Reading the interface of a minibinder against an Acidilobus guanylyltransferase

The surface this binder covers joins one face of a helix, several strands and the loops beside them. It offers aromatic and aliphatic side chains for packing, with serines, acidic residues and exposed backbone for hydrogen bonding. It belongs to GTP:adenosylcobinamide-phosphate guanylyltransferase from Acidilobus. Every structure and binding outcome here is a computed prediction, and none has been measured in an experiment.

The target sequence is: MSGPRFEVALVMAGGKGTRLWGPSKPFVEVCGLPLLEHVVRPASEVSRRVLIALSQDGLAWARSLSLPPNASLVVTNGAGYEADIGLMLETIRARPLITLPGDLVGLTPDMLLWLAERSAGLEEPVVSVVDRGRYVGISVFKDSRPGPWVDVNVEWGLVNVNTPEDYGEAFARCRPA

The starting minibinder, 63 residues long, is: SLEAKAESLALATLNSDNFEEDFSEVKRKIEDILVERGDWAEHIRIRNRFSELYQTLKAIREQ

In silico complex, binder last:
């Protein structure tokens, strides 16, 4: 039960935030923690390295982050979400690699440990997470080459924060008991 | 393009009596092509499009 279960966690936070807060969105606090850190912290507990993909504009806020020692920043090409991930997958050869959205609230290390074990037991080299019937932006890549994918259904109740309504839902999700 | 072809084939399953099976067969055929092409950006775009289409088509059928 020891050691990292992912070689790399790639946290995608390079969006423009046009629906909410602009490029400062990854740094807005939810439940006392910058939005981005809700993902980076659990990812860092289960991964050898965490790479945080920011836009050039978002980099201006990066100094406000309290990053774990295994996390570092990269600046995206701004070619679009799929193209930016694609380039990272071609460049980073270490596997298993997990991609995570930078706007996700409710993620825990136990969820990621479970996913690492579940994905290792599947034949498909690409695993997608479907949470309560919705794709939440979590994928596991077990092979350096593209290949078949499979969905894993969970009932985690994660929140992607894109609107003021999402913010309210996220706050309710992470509010101290 | 492969993405456009994949979308057209997926949409054609909307009114199938065996929607889940037929959609899965389309997915499998496209996966085989994606394996041969080896382009990650294309793979991710098509995977994301298939995920979106599946949810949309399933919702339409359940109306």
């Amino acid at each position: 039960m020891s050691g990292p279960r992912f070689e790399v966690a790639l946290v995608m936070a390079g969006g423009k935030g046009t629906r909410l807060w602009g490029p400062s969105k990854p740094f807005v606090e939810v439940c006392g923690l910058p939005l981005l850190e809700h993902v980076v912290r659990p990812a860092s507990e289960v991964s050898r390295r965490v790479l945080i993909a920011l836009s050039q504009d978002g980099l201006a806020w990066a100094r406000s982050l309290s990053l774990p020692p295994n996390a570092s920043l990269v600046v995206t090409n701004g070619a679009g979400y799929e193209a930016d991930i694609g380039l990272m997958l071609e460049t980073i050869r270490a596997r298993p690699l997990i991609t995570l959205p930078g706007d996700l609230v409710g993620l825990t290390p136990d969820m990621l440990l479970w996913l690492a074990e579940r994905s290792a037991g599947l034949e498909e080299p690409v695993v997608s997470v479907v949470d309560r019937g919705r794709y939440v932006g979590i994928s596991v890549f077990k092979d350096s080459r593209p290949g078949p994918w499979v969905d894993v259904n969970v009932e985690w109740g994660l929140v992607n924060v894109n609107t003021p309504e999402d913010y309210g839902e996220a706050f309710a999700r992470c509010r101290p008991a | 393009s492969l993405e456009a072809k994949a979308e057209s084939l997926a949409l054609a399953t909307l009114n199938s009596d065996n929607f889940e099976e037929d959609f899965s067969e389309v997915k499998r055929k496209i996966e085989d092509i994606l394996v041969e092409r080896g382009d990650w950006a294309e793979h991710i775009r098509i995977r994301n499009r298939f995920s979106e289409l599946y949810q949309t088509l399933k919702a339409i059928r359940e109306q």

The binder meets the target mainly through its second and third helices. From the second, Lys27 and Glu31 reach the target's Trp149. From the third, Trp40 lies between the target's helix and the loop around Pro146, while His43, Arg47 and Phe50 sit nearer the strands. Each step edits the working design, meaning the best one so far.

What happens with K27R, which trades one positive side chain for another in the second helix? Predicted affinity falls, so lysine stays. Arginine still rests against the target's Trp149 and bonds to its backbone, and it adds a salt bridge to the target's Asp151. However, the binder's Glu31 loses its own hydrogen bond to Trp149, and its Arg47 loses contact with the target's Val126. These losses may outweigh the new charge pair.

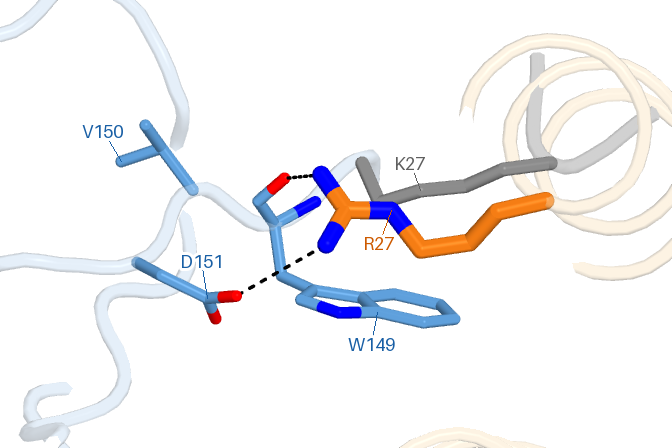
K27R is shown with the old side chain in gray, the new one in orange and the target's Trp149, Val150 and Asp151 in blue. Dashes in these pictures mark polar contacts in a single prediction; the text goes by what most predictions agree on, which may be fewer bonds.

How does an aromatic ring fare in the third helix, with Q55Y? Predicted affinity is about the same, and the edit is not kept. Glutamine only grazes the target's Gly133 and Tyr135, whereas tyrosine lies against its Val130 and hydrogen bonds to its Asn153. The contacts do not explain why this brings no gain.

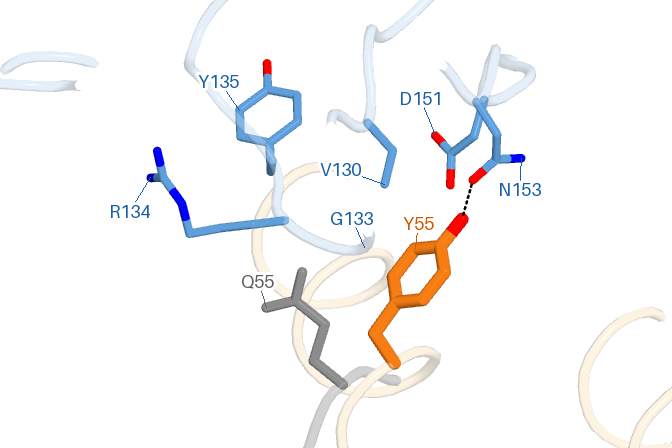
Q55Y is shown near the target's Val130, Gly133, Tyr135 and Asn153.

What does a charge reversal, E31R, do in the second helix? The modelled interaction gets much weaker. Glutamate lies along the target's Pro148 and Trp149 and hydrogen bonds to the tryptophan's backbone. The variant cannot be placed reliably, so its contacts are unknown, but arginine's longer, hydrogen-donating side chain probably cannot replace a carboxylate that accepts a backbone bond.

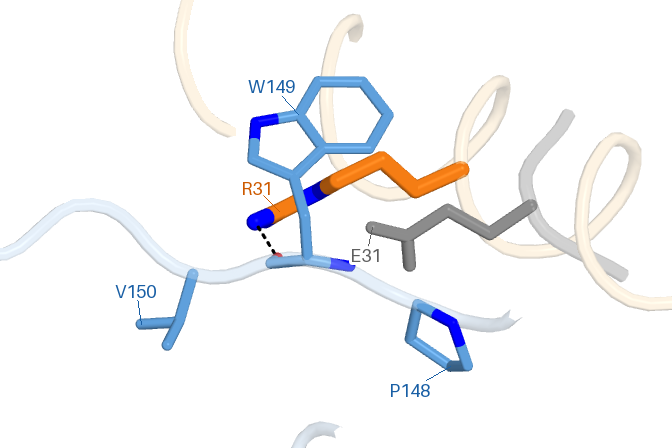
E31R appears beside the target's Pro148, Trp149 and Val150.

And what of R47W in the third helix? Predicted affinity is far lower, with no dependable bound arrangement. The binder's Arg47 runs past the target's Val126 and Trp149 to hydrogen bond with its Ser128 and Ser139. A rigid, bulky indole seems poorly suited to copying that combination of flexible stem and polar tip.

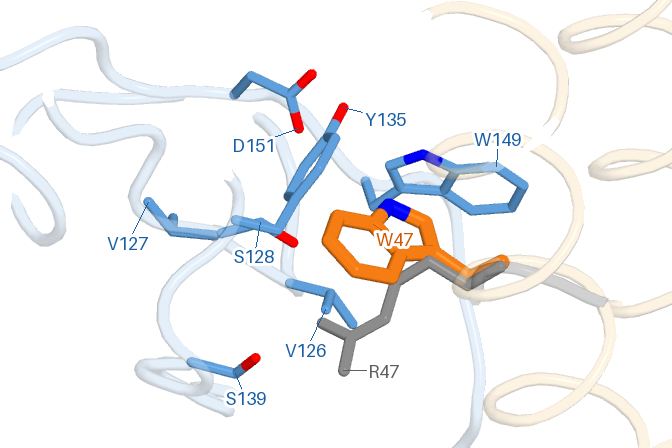
R47W is laid onto the earlier design's pose, among the target's Val126, Ser128, Tyr135, Ser139 and Trp149.

What follows when K27Q/E31F/R47H replaces three charged residues together? This is expected to reduce affinity greatly, and the binder's position becomes uncertain. All three original side chains touch the target's Trp149, and each makes hydrogen bonds. Phenylalanine cannot supply the glutamate's bond, and histidine has less reach than arginine, but the blame cannot be divided among the edits.

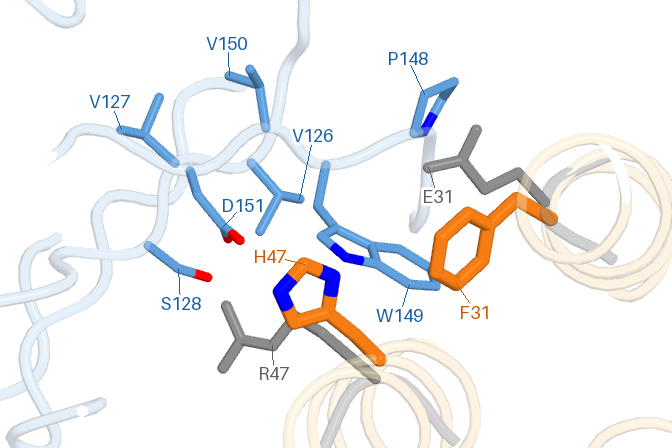
R47H and E31F are overlaid on the earlier pose, with the target's Val126, Ser128, Pro148 and Trp149.

How does L34H/G38Q/R47V compare? Predicted affinity falls steeply, and no trustworthy placement emerges. The binder's Leu34, in the second helix, brushes the target's Pro146 and Trp149, while Gly38 in the binder's following loop just reaches that proline. Valine at position 47 cannot bond to the target's serines, which is a plausible cause, though the other edits could also matter.

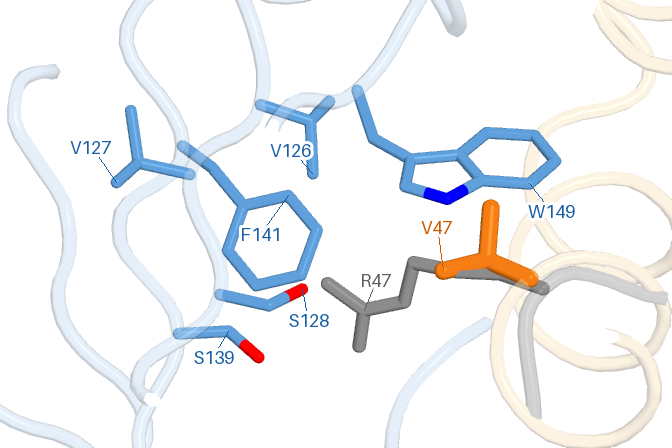
R47V from the combined variant is set on the earlier pose, near the target's Val126, Ser128, Ser139 and Trp149.

What, then, does R47V do alone? Again predicted affinity is far lower and the bound geometry is unresolved. This edit is therefore enough for a large loss, probably because a short, nonpolar branch can neither reach nor bond to the target's Ser128 and Ser139. It does not tell us whether L34H and G38Q are harmless.

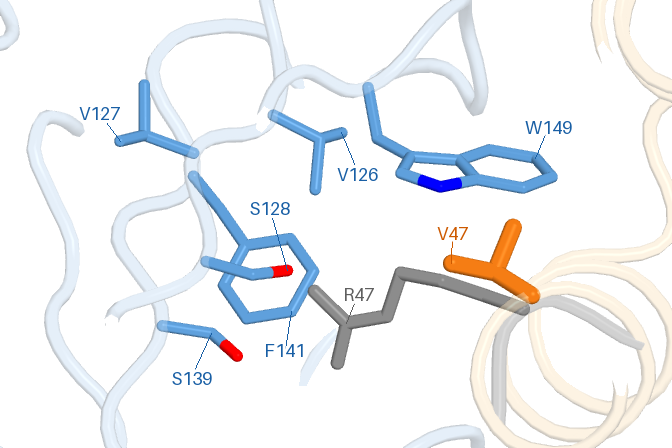
R47V alone is superimposed on the earlier pose, with the target's Val126, Ser128, Ser139, Phe141 and Trp149.

What if K27I puts a hydrophobic side chain beside the target's Trp149? The modelled interaction weakens sharply, leaving no reliable picture of the contacts. Lysine both packs against that tryptophan and donates a hydrogen bond to its backbone. Arginine keeps both roles and costs less than isoleucine, which suggests that length and a donor group matter here.

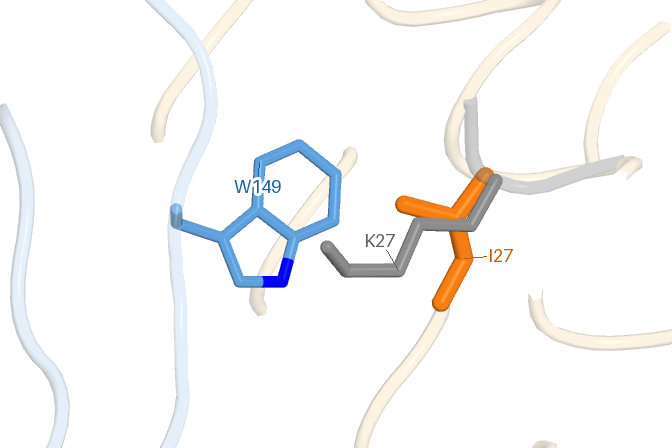
K27I is laid onto the earlier pose next to the target's Trp149.

What comes of a larger ring in the third helix, with H43Y? Predicted affinity rises greatly, and this becomes the working design. Like histidine, tyrosine touches the target's Val126 and Pro146 and bonds to the backbone of its Gly147, but it also packs against Gly147 and Trp149. It appears to fill this spot more fully while preserving the polar link.

The neighbours adjust too, and may contribute. The binder's Ile44 gains contact with the target's Phe141, its Arg47 bonds to the target's Tyr135, and its Gln55 settles against the target's Gly133. The binder's Asp39 is no longer close to the like charge of the target's Glu90, although Trp40 and Arg47 give up packing with the target's Val126.

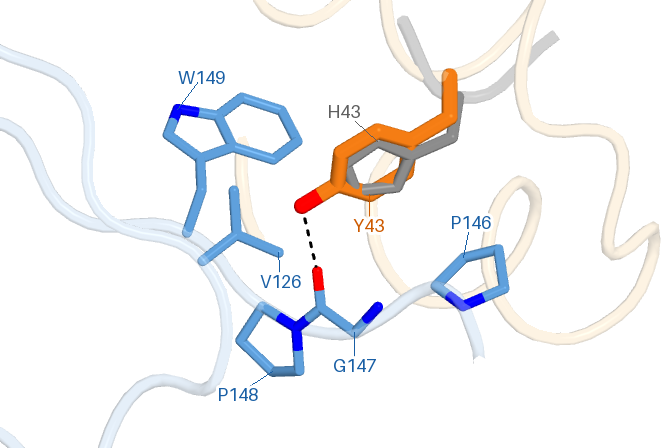
H43Y is shown with the target's Val126, Pro146, Gly147, Pro148 and Trp149.

What difference does one methyl group make, in S51T? Predicted affinity is higher, and the edit joins H43Y in the working design. By now the binder's Ser51, in the third helix, hydrogen bonds to the target's Asp151. Threonine retains that bond and adds packing against Asp151 and the target's Tyr135, so the gain plausibly comes from covering more surface without surrendering the hydroxyl.

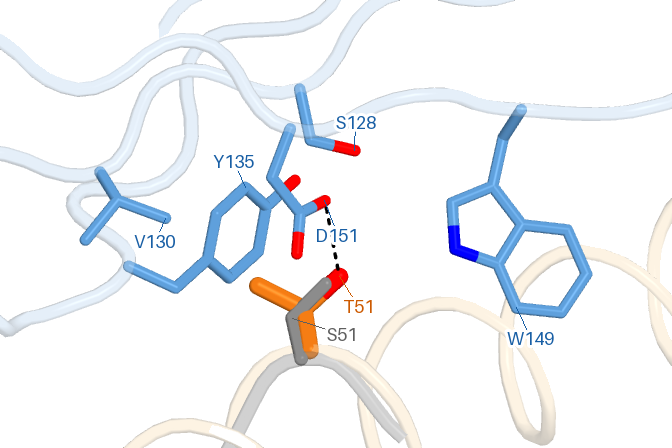
S51T is shown among the target's Ser128, Val130, Tyr135, Trp149 and Asp151.

What is the effect of removing a charge from the third helix with R45L? Predicted affinity hardly moves, and the working design stays as it is. Arginine and leucine both lean on the target's Glu82. The arginine makes no salt bridge there in the model, which may be why its charge is dispensable.

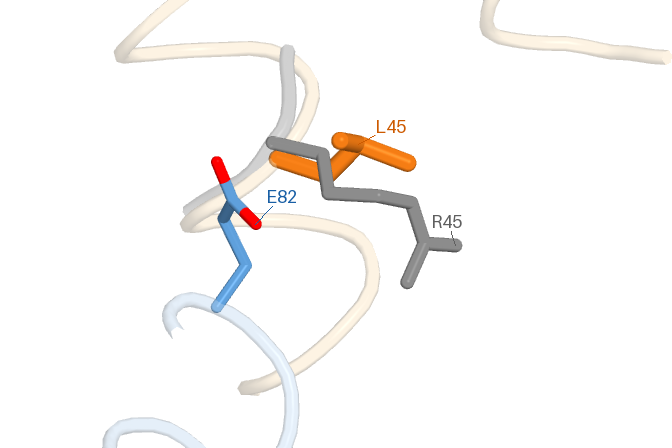
R45L is shown beside the target's Glu82.

How does the design respond to L34G, at a position that only skims the target? The modelled interaction becomes far weaker. Glycine keeps a faint touch on the target's Pro146 but loses the one on Trp149. Further away, the binder's Thr51 loses its bond and packing with the target's Asp151, and its Asn48 leaves the target's Tyr135 for a bond to Glu82. Leucine may support the binder's own helices, which flexible glycine would do poorly.

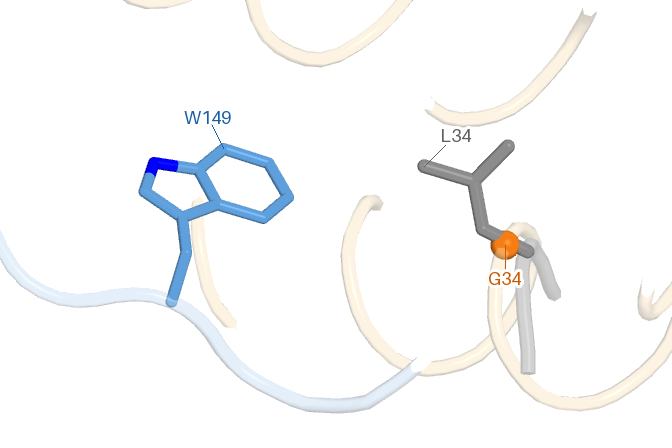
L34G is shown near the target's Trp149.

Where does L34N/R47E/F50L lead? Predicted affinity drops a long way, and the binder has no well-defined place on the target. The binder's Arg47 had been bonding to the target's Ser128, Tyr135 and Ser139, and all three replaced residues had at least some contact with the target's Trp149. Charge reversal, a lost aromatic ring and a polar substitute for leucine could each contribute.

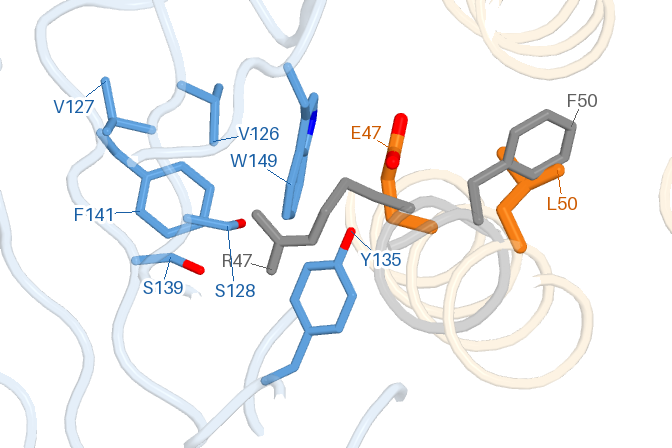
R47E and F50L appear with the target's Val126, Ser128, Tyr135, Ser139 and Trp149.

What about a little more bulk in the second helix, through V35I? The modelled interaction is essentially unchanged, so valine remains. Valine rests on the target's Gly147, and isoleucine extends the contact to its Pro148. That extra touch on the loop apparently adds little.

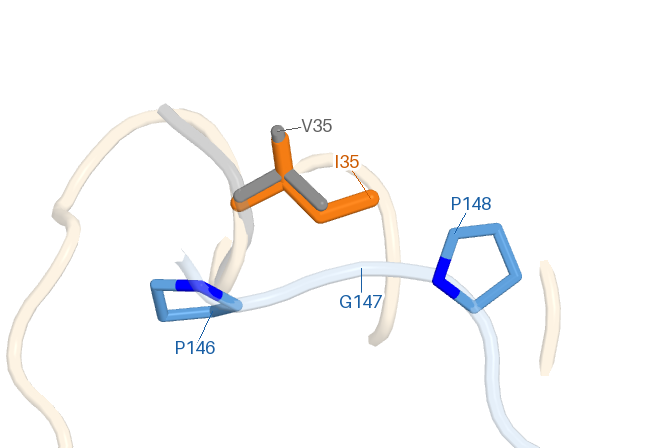
V35I is shown along the target's Pro146, Gly147 and Pro148.

What results from A41G/Y43G/Q55R, all in the third helix? The combination is expected to reduce affinity severely, and its contacts cannot be read with confidence. It removes the Tyr43 ring from the target's Val126 and Pro146 to Trp149 stretch. It also replaces Ala41, which lightly meets the target's helix, and Gln55, which lies on the target's Val130 and Gly133. Losing the ring is a likely factor, and two glycines may loosen the helix, but no edit is isolated.

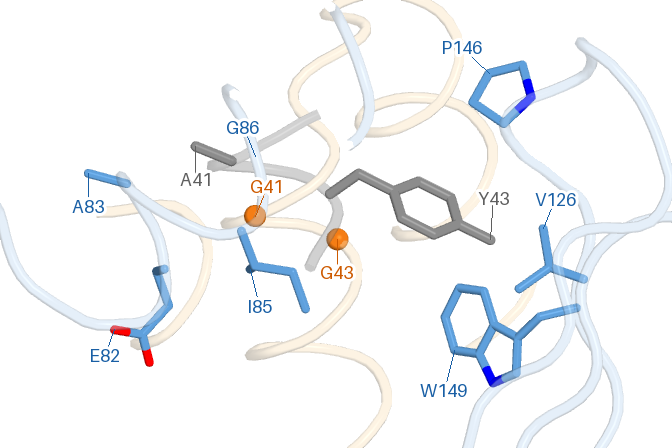
Y43G and A41G are shown with the target's Glu82, Ala83, Gly86, Val126, Pro146 and Trp149.

How does R45L/R47K/N48D fare in the same helix? Predicted affinity rises, and all three edits enter the working design. Leu45 keeps the contact with the target's Glu82. Lys47 preserves the bonds to the target's Ser128 and Ser139 and the packing on Trp149, and adds contact with Val126, but lacks arginine's bond to Tyr135. Asp48 now bonds to that target tyrosine, where asparagine only packed.

Nearby, the binder's Thr51 gains packing and a hydrogen bond with the target's Ser128, and its Glu52 meets Tyr135. Since R45L alone is neutral, the edits at 47 and 48 are the likelier source, though neither can be credited separately.

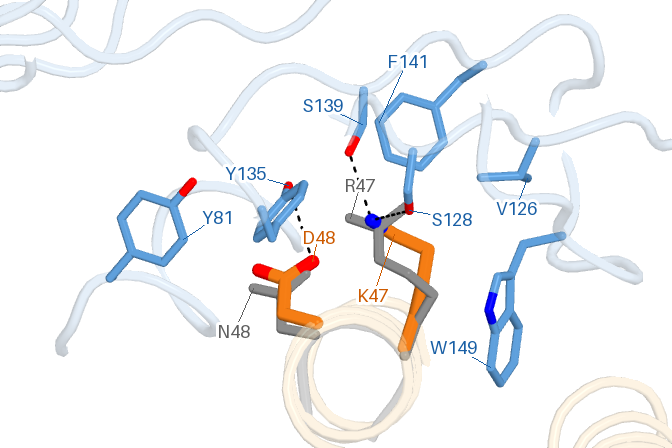
R47K and N48D are shown among the target's Val126, Ser128, Tyr135, Ser139 and Trp149.

What happens when E31D keeps the charge but shortens the side chain? Predicted affinity is lower, and glutamate is retained. Aspartate still touches the target's Pro148 but loses both the packing on Trp149 and the bond to its backbone. Reach, and not just charge, seems to count here.

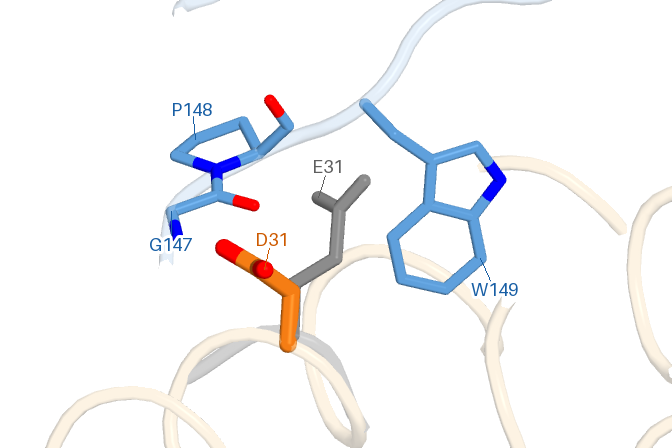
E31D is shown beside the target's Gly147, Pro148 and Trp149.

The best design overall carries H43Y/R45L/R47K/N48D/S51T. Its predicted affinity is far higher than that of the start, and its interface is modelled with confidence.

Its sequence is: SLEAKAESLALATLNSDNFEEDFSEVKRKIEDILVERGDWAEYILIKDRFTELYQTLKAIREQ

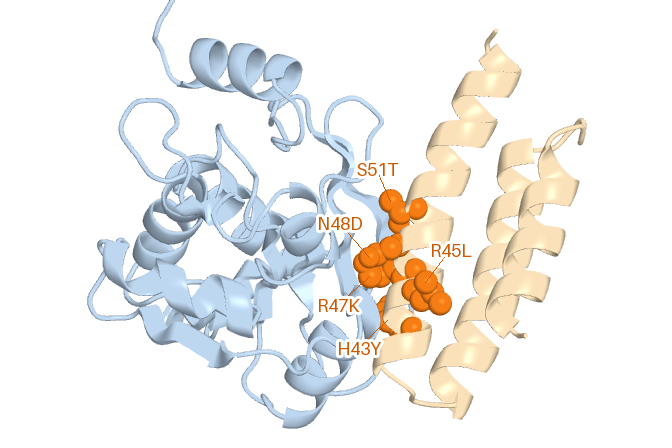
The whole final complex is shown with the target in pale blue, the binder in pale orange and the side chains that differ from the start as orange spheres.

So what does this target want from a binder? The predictions favor surrounding its Trp149 while bonding to the exposed backbone there. On the binder, that means lysine at 27, the full length of glutamate at 31 and tyrosine at 43, with Phe50 alongside. The binder's Trp40 and Ile44 cover the target's Leu89 and Phe141, though no step tests them. Toward the target's Ser128, Ser139, Tyr135 and Asp151, the favored set is a long, flexible, positive donor at binder position 47, with aspartate at 48 accompanying lysine, and threonine at 51.

Binder positions 35, 45 and 55 tolerate the single substitutions tried, without a clear benefit. The predictions argue against short, aromatic or acidic side chains at 47, a shortened or charge-reversed residue at 31, arginine or isoleucine at 27, and glycine in place of Leu34. They favor added packing that leaves the hydrogen bonds to the target's backbone and serines intact.